User: The target is a type II toxin-antitoxin system RelE/ParE family toxin from Rhizobium daejeonense.

Target sequence: MIDHVKKLPAKFYRTESGRQPVREWLLDLSEEDRKIVGDDIRTAEFGWPIGMPLCRPMSGANGLWEIRTNLPGGRISRVLFCVHDGQMALLHGFIKKTQKTPQPELKLAEQRMRGLK

Starting minibinder: MTEAEYREAFQEFLELRRELYEKMEEANASGDSSSDSESAAEIRAMRRKRRKELRELIKAYEELFAQAQ

Structure prediction before any mutation:
Amino acid sequence: MIDHVKKLPAKFYRTESGRQPVREWLLDLSEEDRKIVGDDIRTAEFGWPIGMPLCRPMSGANGLWEIRTNLPGGRISRVLFCVHDGQMALLHGFIKKTQKTPQPELKLAEQRMRGLK
Amino acid sequence: MTEAEYREAFQEFLELRRELYEKMEEANASGDSSSDSESAAEIRAMRRKRRKELRELIKAYEELFAQAQ
Repeated sequence: MIDHVKKLPAKFYRTESGRQPVREWLLDLSEEDRKIVGDDIRTAEFGWPIGMPLCRPMSGANGLWEIRTNLPGGRISRVLFCVHDGQMALLHGFIKKTQKTPQPELKLAEQRMRGLK
Repeated sequence: MTEAEYREAFQEFLELRRELYEKMEEANASGDSSSDSESAAEIRAMRRKRRKELRELIKAYEELFAQAQ
């Protein structure tokens, strides 16, 4: 399978109902924002393991990581992921204007990570 | 190339990403709202360069991986 060429292939988390929230979120972004976010996801796929500034482990949330993307207009994108079965499981994506990651975003990603078992 | 050489090339590629984000942040801080500004044009060119270099780095990795088979 060609996916074996990547250091850490990205996979979309799937809910019980079969939805893929990060995939849907990416498709809802503007074309410009989607390309920038997608470029950083792909960078992580081929550079893993990799830390700051691209990826950061979340303190207090064992196994949770963020991909850090700057967008035009001072907006900040985060894609939260974990490593599961040798893959980058994309758990949650969001855009914010400030440095702080809101607690609901972290809590949602943690719930999804625990559900991958 | 070796895995160490790939990692080194990857680090050089990441410097381009840092420079791009720095330029975007400068444009935002200056209040430059014009899509036709020299700053906006430079940022678009840097984004194209980054995408091209990422594709080239990926091809290099794929070739290295194939040679190890």

Reply: All structures and binding changes discussed here are computed predictions, not measurements.

User: What does p.Arg50Tyr do to the binder?

Reply: Arg50, in binder helix 2, forms a salt bridge with target Asp40 and a hydrogen bond with target Thr43. The mutant is superior by the score and becomes the baseline. Tyr50 hydrogen-bonds to both partners, so a neutral, polar ring apparently serves here without a positive charge. Elsewhere, binder Leu54 shifts from target Arg42 to Thr43, and binder Arg47 loses its salt bridge to target Glu32.

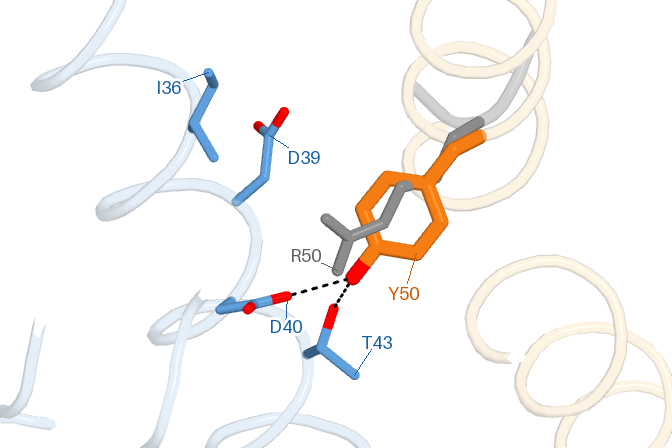
The p.Arg50Tyr site, with the old side chain in gray, the new one in orange, and target Ile36, Asp39, Asp40 and Thr43 in blue. Only one of the repeated predictions is pictured each time, with dashes for its possible hydrogen bonds; the description keeps to bonds found in a majority of the models.

User: What about p.Arg17Ile/p.Glu25Gln?

Reply: Both sit in helix 1. Arg17 pairs with target Asp40, rests against target Leu54 and hydrogen-bonds to the backbone of target Arg68, while Glu25 only grazes target Asn70. By the score, this mutant is far inferior, and the baseline stands. Its placement on the target is too uncertain to assign new contacts. Isoleucine cannot supply arginine's charge or side-chain hydrogen bonds, a plausible cause, though the two mutations are not separated.

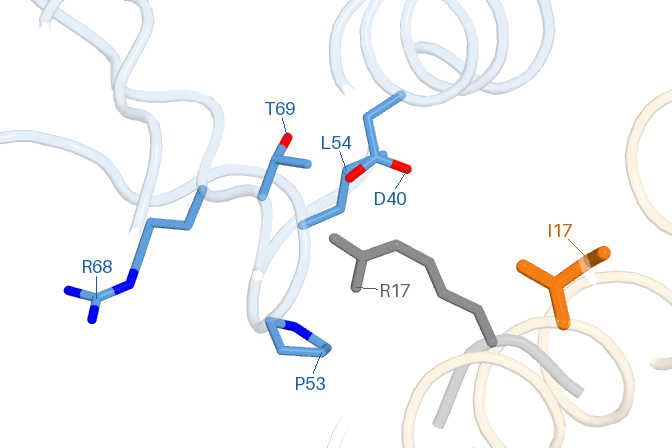
The p.Arg17Ile site, overlaid on the baseline's pose, with target Asp40, Leu54 and Arg68.

User: How does p.Met24Gln/p.Arg51Ser fare?

Reply: Met24 in helix 1 lies against target Asn70 and Leu71, and Arg51 in helix 2 forms a salt bridge with target Asp39. The pair proves superior by the score, and both mutations carry forward. Gln24 keeps methionine's contacts, Ser51 hydrogen-bonds to target Asp39, and binder Asn28 gains hydrogen bonds to the target backbone at Leu71 and Gly74. That added polar attachment may explain the gain, but neither mutation can be credited alone.

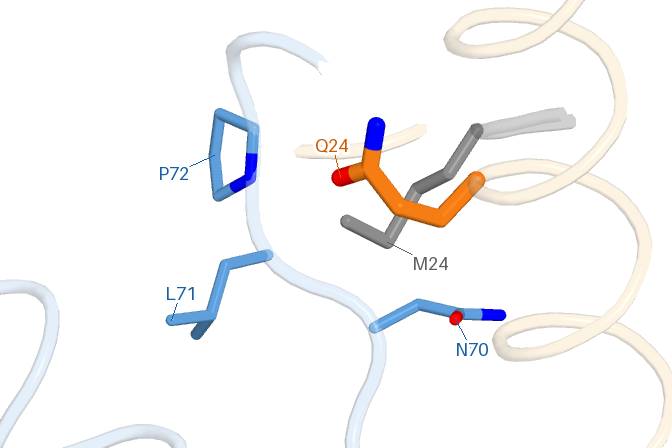
The p.Met24Gln site beside target Asn70, Leu71 and Pro72.

User: And p.Leu54Asn/p.Glu62Met?

Reply: In binder helix 2, Leu54 nestles against target Asp39, Arg42 and Thr43, and Glu62 touches target Val5. The result is far inferior by the score, so neither mutation is kept. Asn54 hydrogen-bonds to target Thr43 and the Asp39 backbone, and Met62 touches target Ile2 and Val5. Binder Glu25 gains a hydrogen bond to target Asn70, but binder Tyr21 loses one, and binder Gln24 loses its packing. Burying a polar amide in place of leucine may cost more than its bonds repay, although Met62 could also contribute.

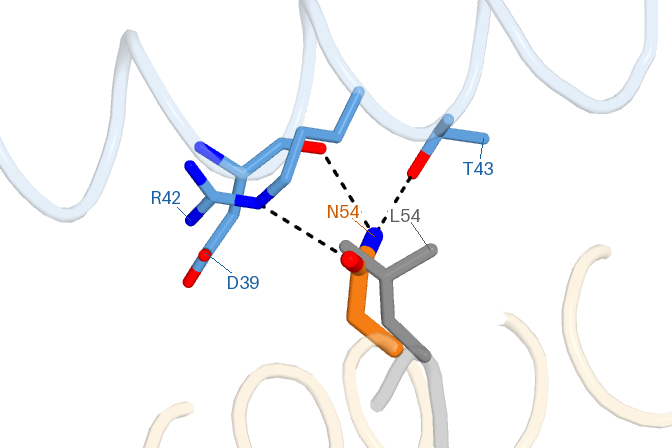
The p.Leu54Asn site with target Asp39, Arg42 and Thr43.

User: What happens with p.Tyr21Gln/p.Arg55Glu?

Reply: Tyr21 in helix 1 contacts target Pro53 and Asn70, hydrogen-bonding to target Arg68 and, through its own backbone, to Asn70. Arg55 in helix 2 sits near another positive charge, target Lys35. This mutant is superior by the score and takes over as the baseline. Gln21 concentrates on target Asn70, bonding to both its side chain and its backbone, while Glu55 forms a salt bridge with target Arg42. Binder Gln24 also reaches target Pro72, and binder Ile58 parts from target Arg42. Amide pairing and the swap of repulsion for attraction could each help, in unknown proportions.

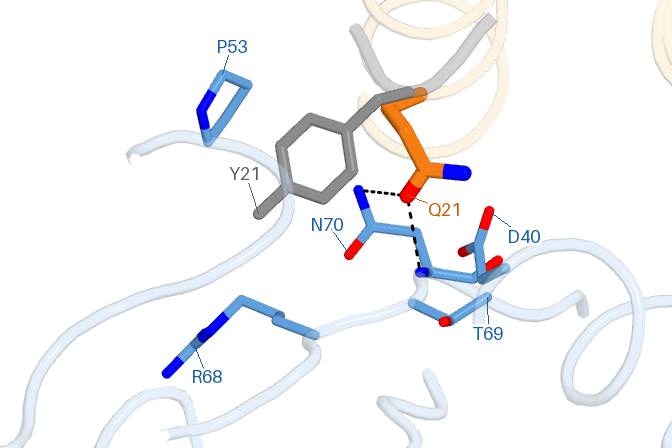
The p.Tyr21Gln site with target Pro53, Arg68 and Asn70.

User: What does p.Glu8Ala/p.Gln67Ala do?

Reply: Neither Glu8 in helix 1 nor Gln67 in helix 2 touches the target consistently. The mutant is about level by the score, and the baseline stays. The alanines make no lasting contact either, which probably explains the indifference.

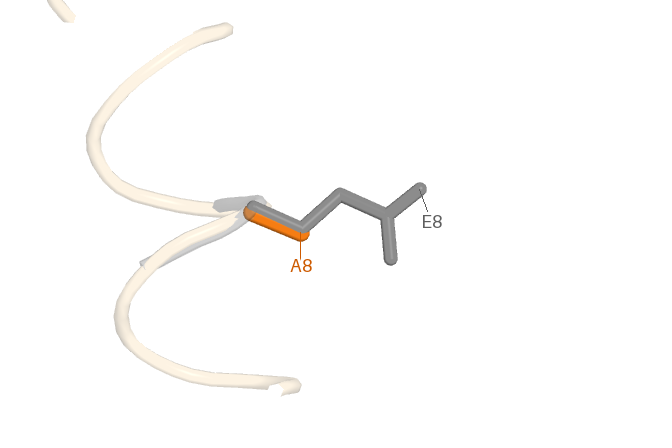
The p.Glu8Ala site, with no target residue near enough to draw.

User: And p.Lys52Arg?

Reply: Lys52 in helix 2 has no regular partner on the target. The score hardly moves, and the mutation is not adopted. Arg52 keeps the charge and likewise finds no partner. Binder Arg7 moves away from target Lys7, without evident benefit.

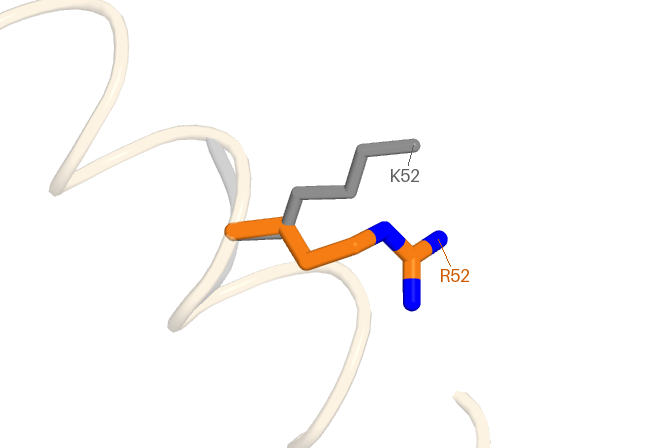
The p.Lys52Arg site, with no target residue within drawing range.

User: How about p.Arg18Asn?

Reply: Arg18 in helix 1 makes no persistent target contact. By the score the mutant is comparable to the baseline, which remains. Asn18 does touch target Pro53, but this peripheral contact seems too minor to matter.

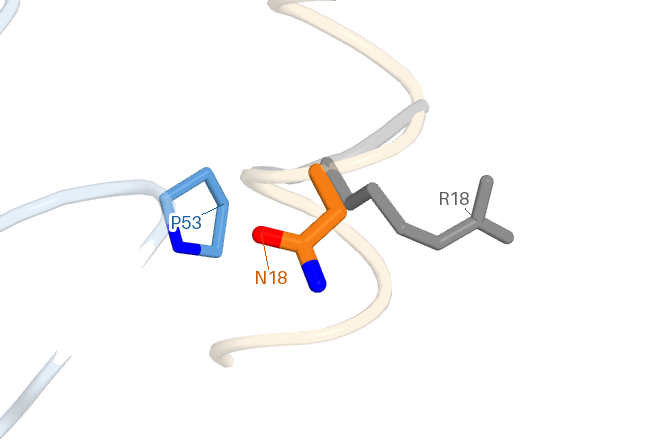
The p.Arg18Asn site beside target Pro53.

User: What comes of p.Tyr61Trp?

Reply: Tyr61 in helix 2 lies against target Val5, Lys6, Lys7 and Phe46. The mutant roughly ties by the score, so tyrosine stays. Trp61 retains those contacts except Lys6 and adds a hydrogen bond to the target's Val5 backbone. Either aromatic side chain appears able to cover this patch.

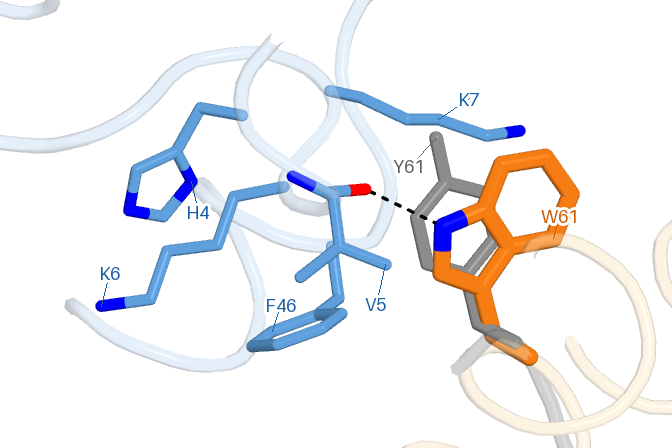
The p.Tyr61Trp site with target Val5, Lys6, Lys7 and Phe46.

User: What about p.Phe10Leu/p.Arg17Lys?

Reply: In helix 1, Phe10 covers target Thr43, Phe46 and Gly47, while Arg17 engages target Asp40, Leu54 and the Arg68 backbone. This pair is far inferior by the score and is dropped. Leu10 reaches only target Gly47, and Lys17 keeps only the salt bridge. Binder Gln21 loses its hydrogen bonds to target Asn70, although binder Arg18 and Glu25 pick up contacts with target Pro53 and Asn70, respectively. Preserving hydrophobicity and charge is apparently not enough: leucine lacks the broad ring, and lysine lacks arginine's spread of hydrogen-bond donors. Either loss could dominate.

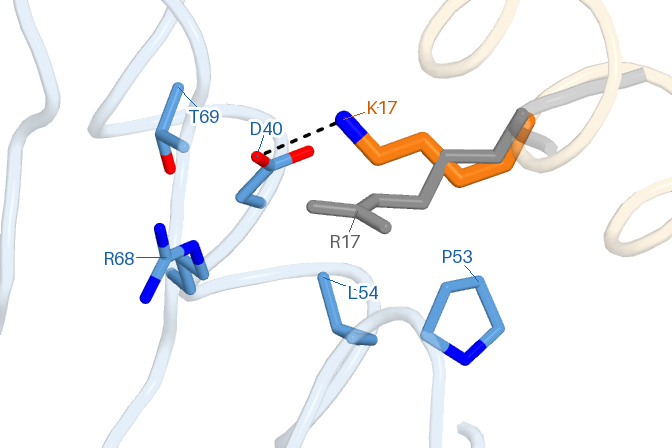
The p.Arg17Lys site with target Asp40, Leu54 and Arg68.

User: How does p.Phe65Val fare?

Reply: Phe65, late in helix 2, leans on target His4 and Val5. The mutant is essentially even by the score and is not retained. Val65 touches only target Val5, suggesting that the His4 contact adds little.

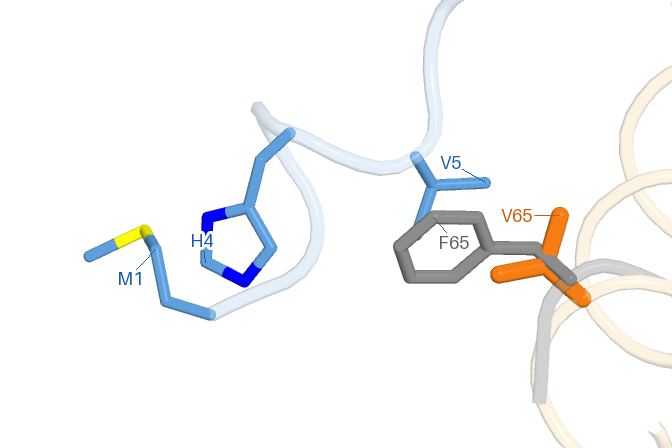
The p.Phe65Val site with target Met1, His4 and Val5.

User: And the combination p.Lys49Arg/p.Phe65Val?

Reply: Lys49 in helix 2 has no stable target contact, and Phe65 meets target His4 and Val5. Little separates this mutant from the baseline by the score, so nothing carries forward. Arg49 finds no partner and Val65 keeps target Val5, consistent with both substitutions being neutral.

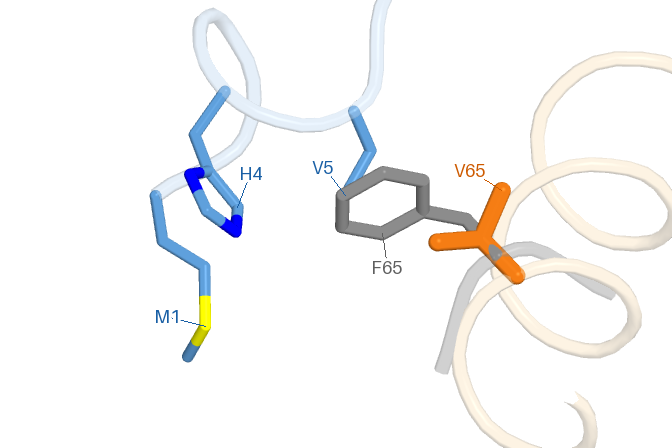
The p.Phe65Val site in the double mutant, with target Met1, His4 and Val5.

User: What does p.Ala4Glu/p.Asp32Asn do?

Reply: Ala4 in helix 1 and Asp32 in the binder's loop both lack consistent target contacts. The outcome is about equal by the score, leaving the baseline in place. Glu4 and Asn32 are similarly unengaged, so these charge changes probably lie too far from the target to count.

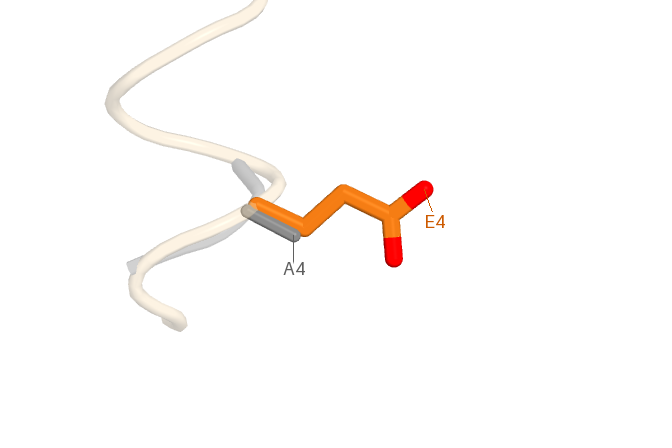
The p.Ala4Glu site, with no target residue close enough to show.

User: How about p.Lys52Arg/p.Tyr61Trp together?

Reply: Lys52 has no regular partner, whereas Tyr61 contacts target Val5, Lys6, Lys7 and Phe46. By the score this is another near tie, and the baseline holds. Arg52 stays free, and Trp61 again touches target Val5, Lys7 and Phe46 and bonds to the Val5 backbone. The two individually neutral mutations show no sign of cooperating.

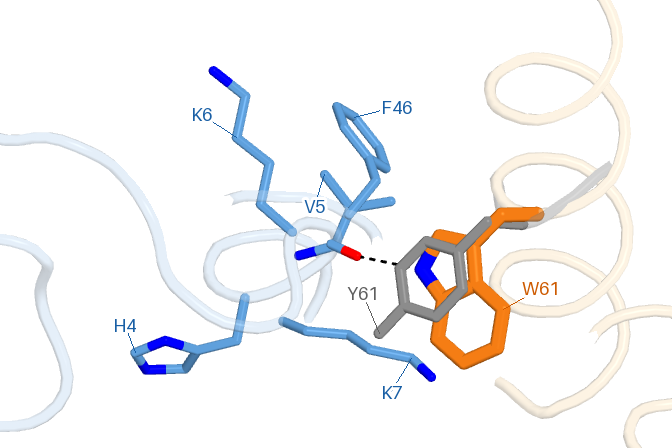
The p.Tyr61Trp site in the double mutant, with target Val5, Lys7 and Phe46.

User: What happens with p.Arg48Glu/p.Lys59Ala?

Reply: Arg48 and Lys59, both in helix 2, make no lasting contact with the target. The mutant is on a par with the baseline by the score and is set aside. Glu48 and Ala59 make none either, suggesting that charge matters little on this helix without a target partner nearby.

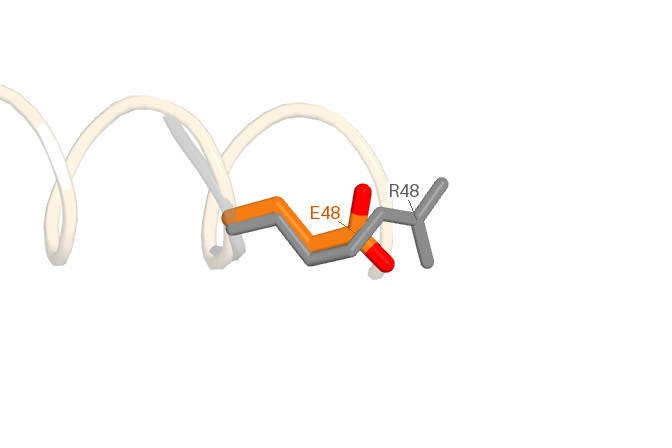
The p.Arg48Glu site, with no target residue near enough to appear.

User: And p.Arg7His/p.Phe65Ala?

Reply: Arg7 in helix 1 lies near the similarly charged target Lys7, and Phe65 rests on target His4 and Val5. The score is much the same, and the baseline is unchanged. His7 has no persistent contact, and Ala65 only brushes target His4. Relieved repulsion might offset lost packing, or both effects might simply be small.

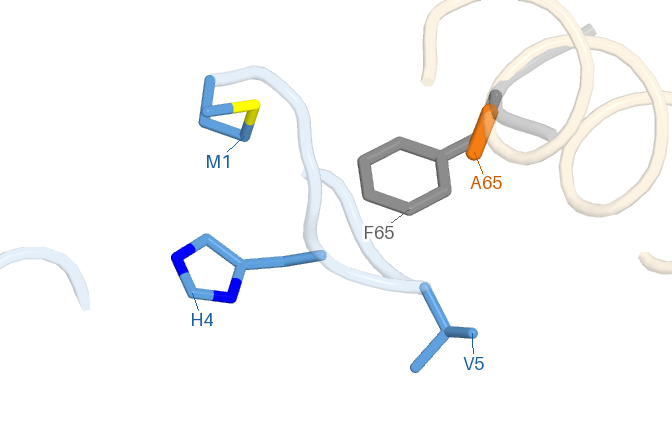
The p.Phe65Ala site with target Met1, His4 and Val5.

User: Which design is best overall?

Reply: The one carrying p.Tyr21Gln/p.Met24Gln/p.Arg50Tyr/p.Arg51Ser/p.Arg55Glu. It is far superior to the starting design by the score, and its interface is predicted with confidence.

Its sequence is: MTEAEYREAFQEFLELRRELQEKQEEANASGDSSSDSESAAEIRAMRRKYSKELEELIKAYEELFAQAQ

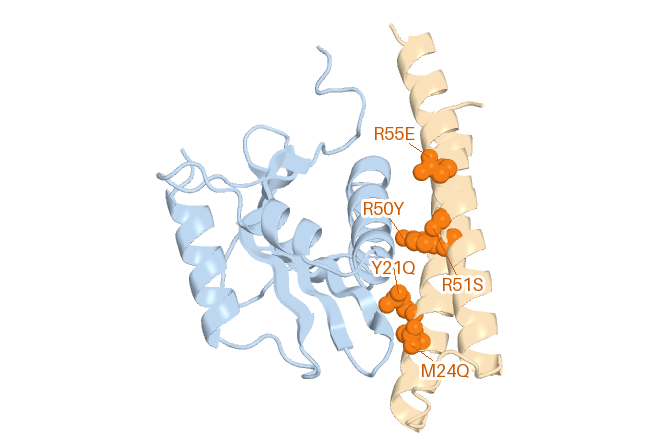
The whole final complex, with the target in pale blue, the binder in pale orange and the side chains that differ from the start as orange spheres.

User: What does this target want from a binder?

Reply: On binder helix 1, the predictions favor keeping Phe10 over target Thr43, Phe46 and Gly47, flanked by packing from binder Tyr6, Phe13 and Leu14. They also favor Arg17 linking target Asp40 to the Arg68 backbone. Further along, the binder's amides Gln21, Gln24 and Asn28 suit the target stretch from Asn70 to Gly74.

On helix 2, they favor hydrogen-bonding Tyr50 and Ser51 facing target Asp39, Asp40 and Thr43, with hydrophobic binder Leu54 alongside. Charges are complementary, with binder Arg47 at target Glu32 and binder Glu55 at target Arg42. Tyrosine or tryptophan at binder position 61 covers target Val5, Lys7 and Phe46, while position 65 tolerates smaller side chains.

The predictions argue against replacing binder Arg17, shrinking Phe10 or making Leu54 polar, though each warning rests on paired mutations, as do the preferences at positions 21, 24, 51 and 55. The mutations tried away from the interface bring no predicted gain in binding.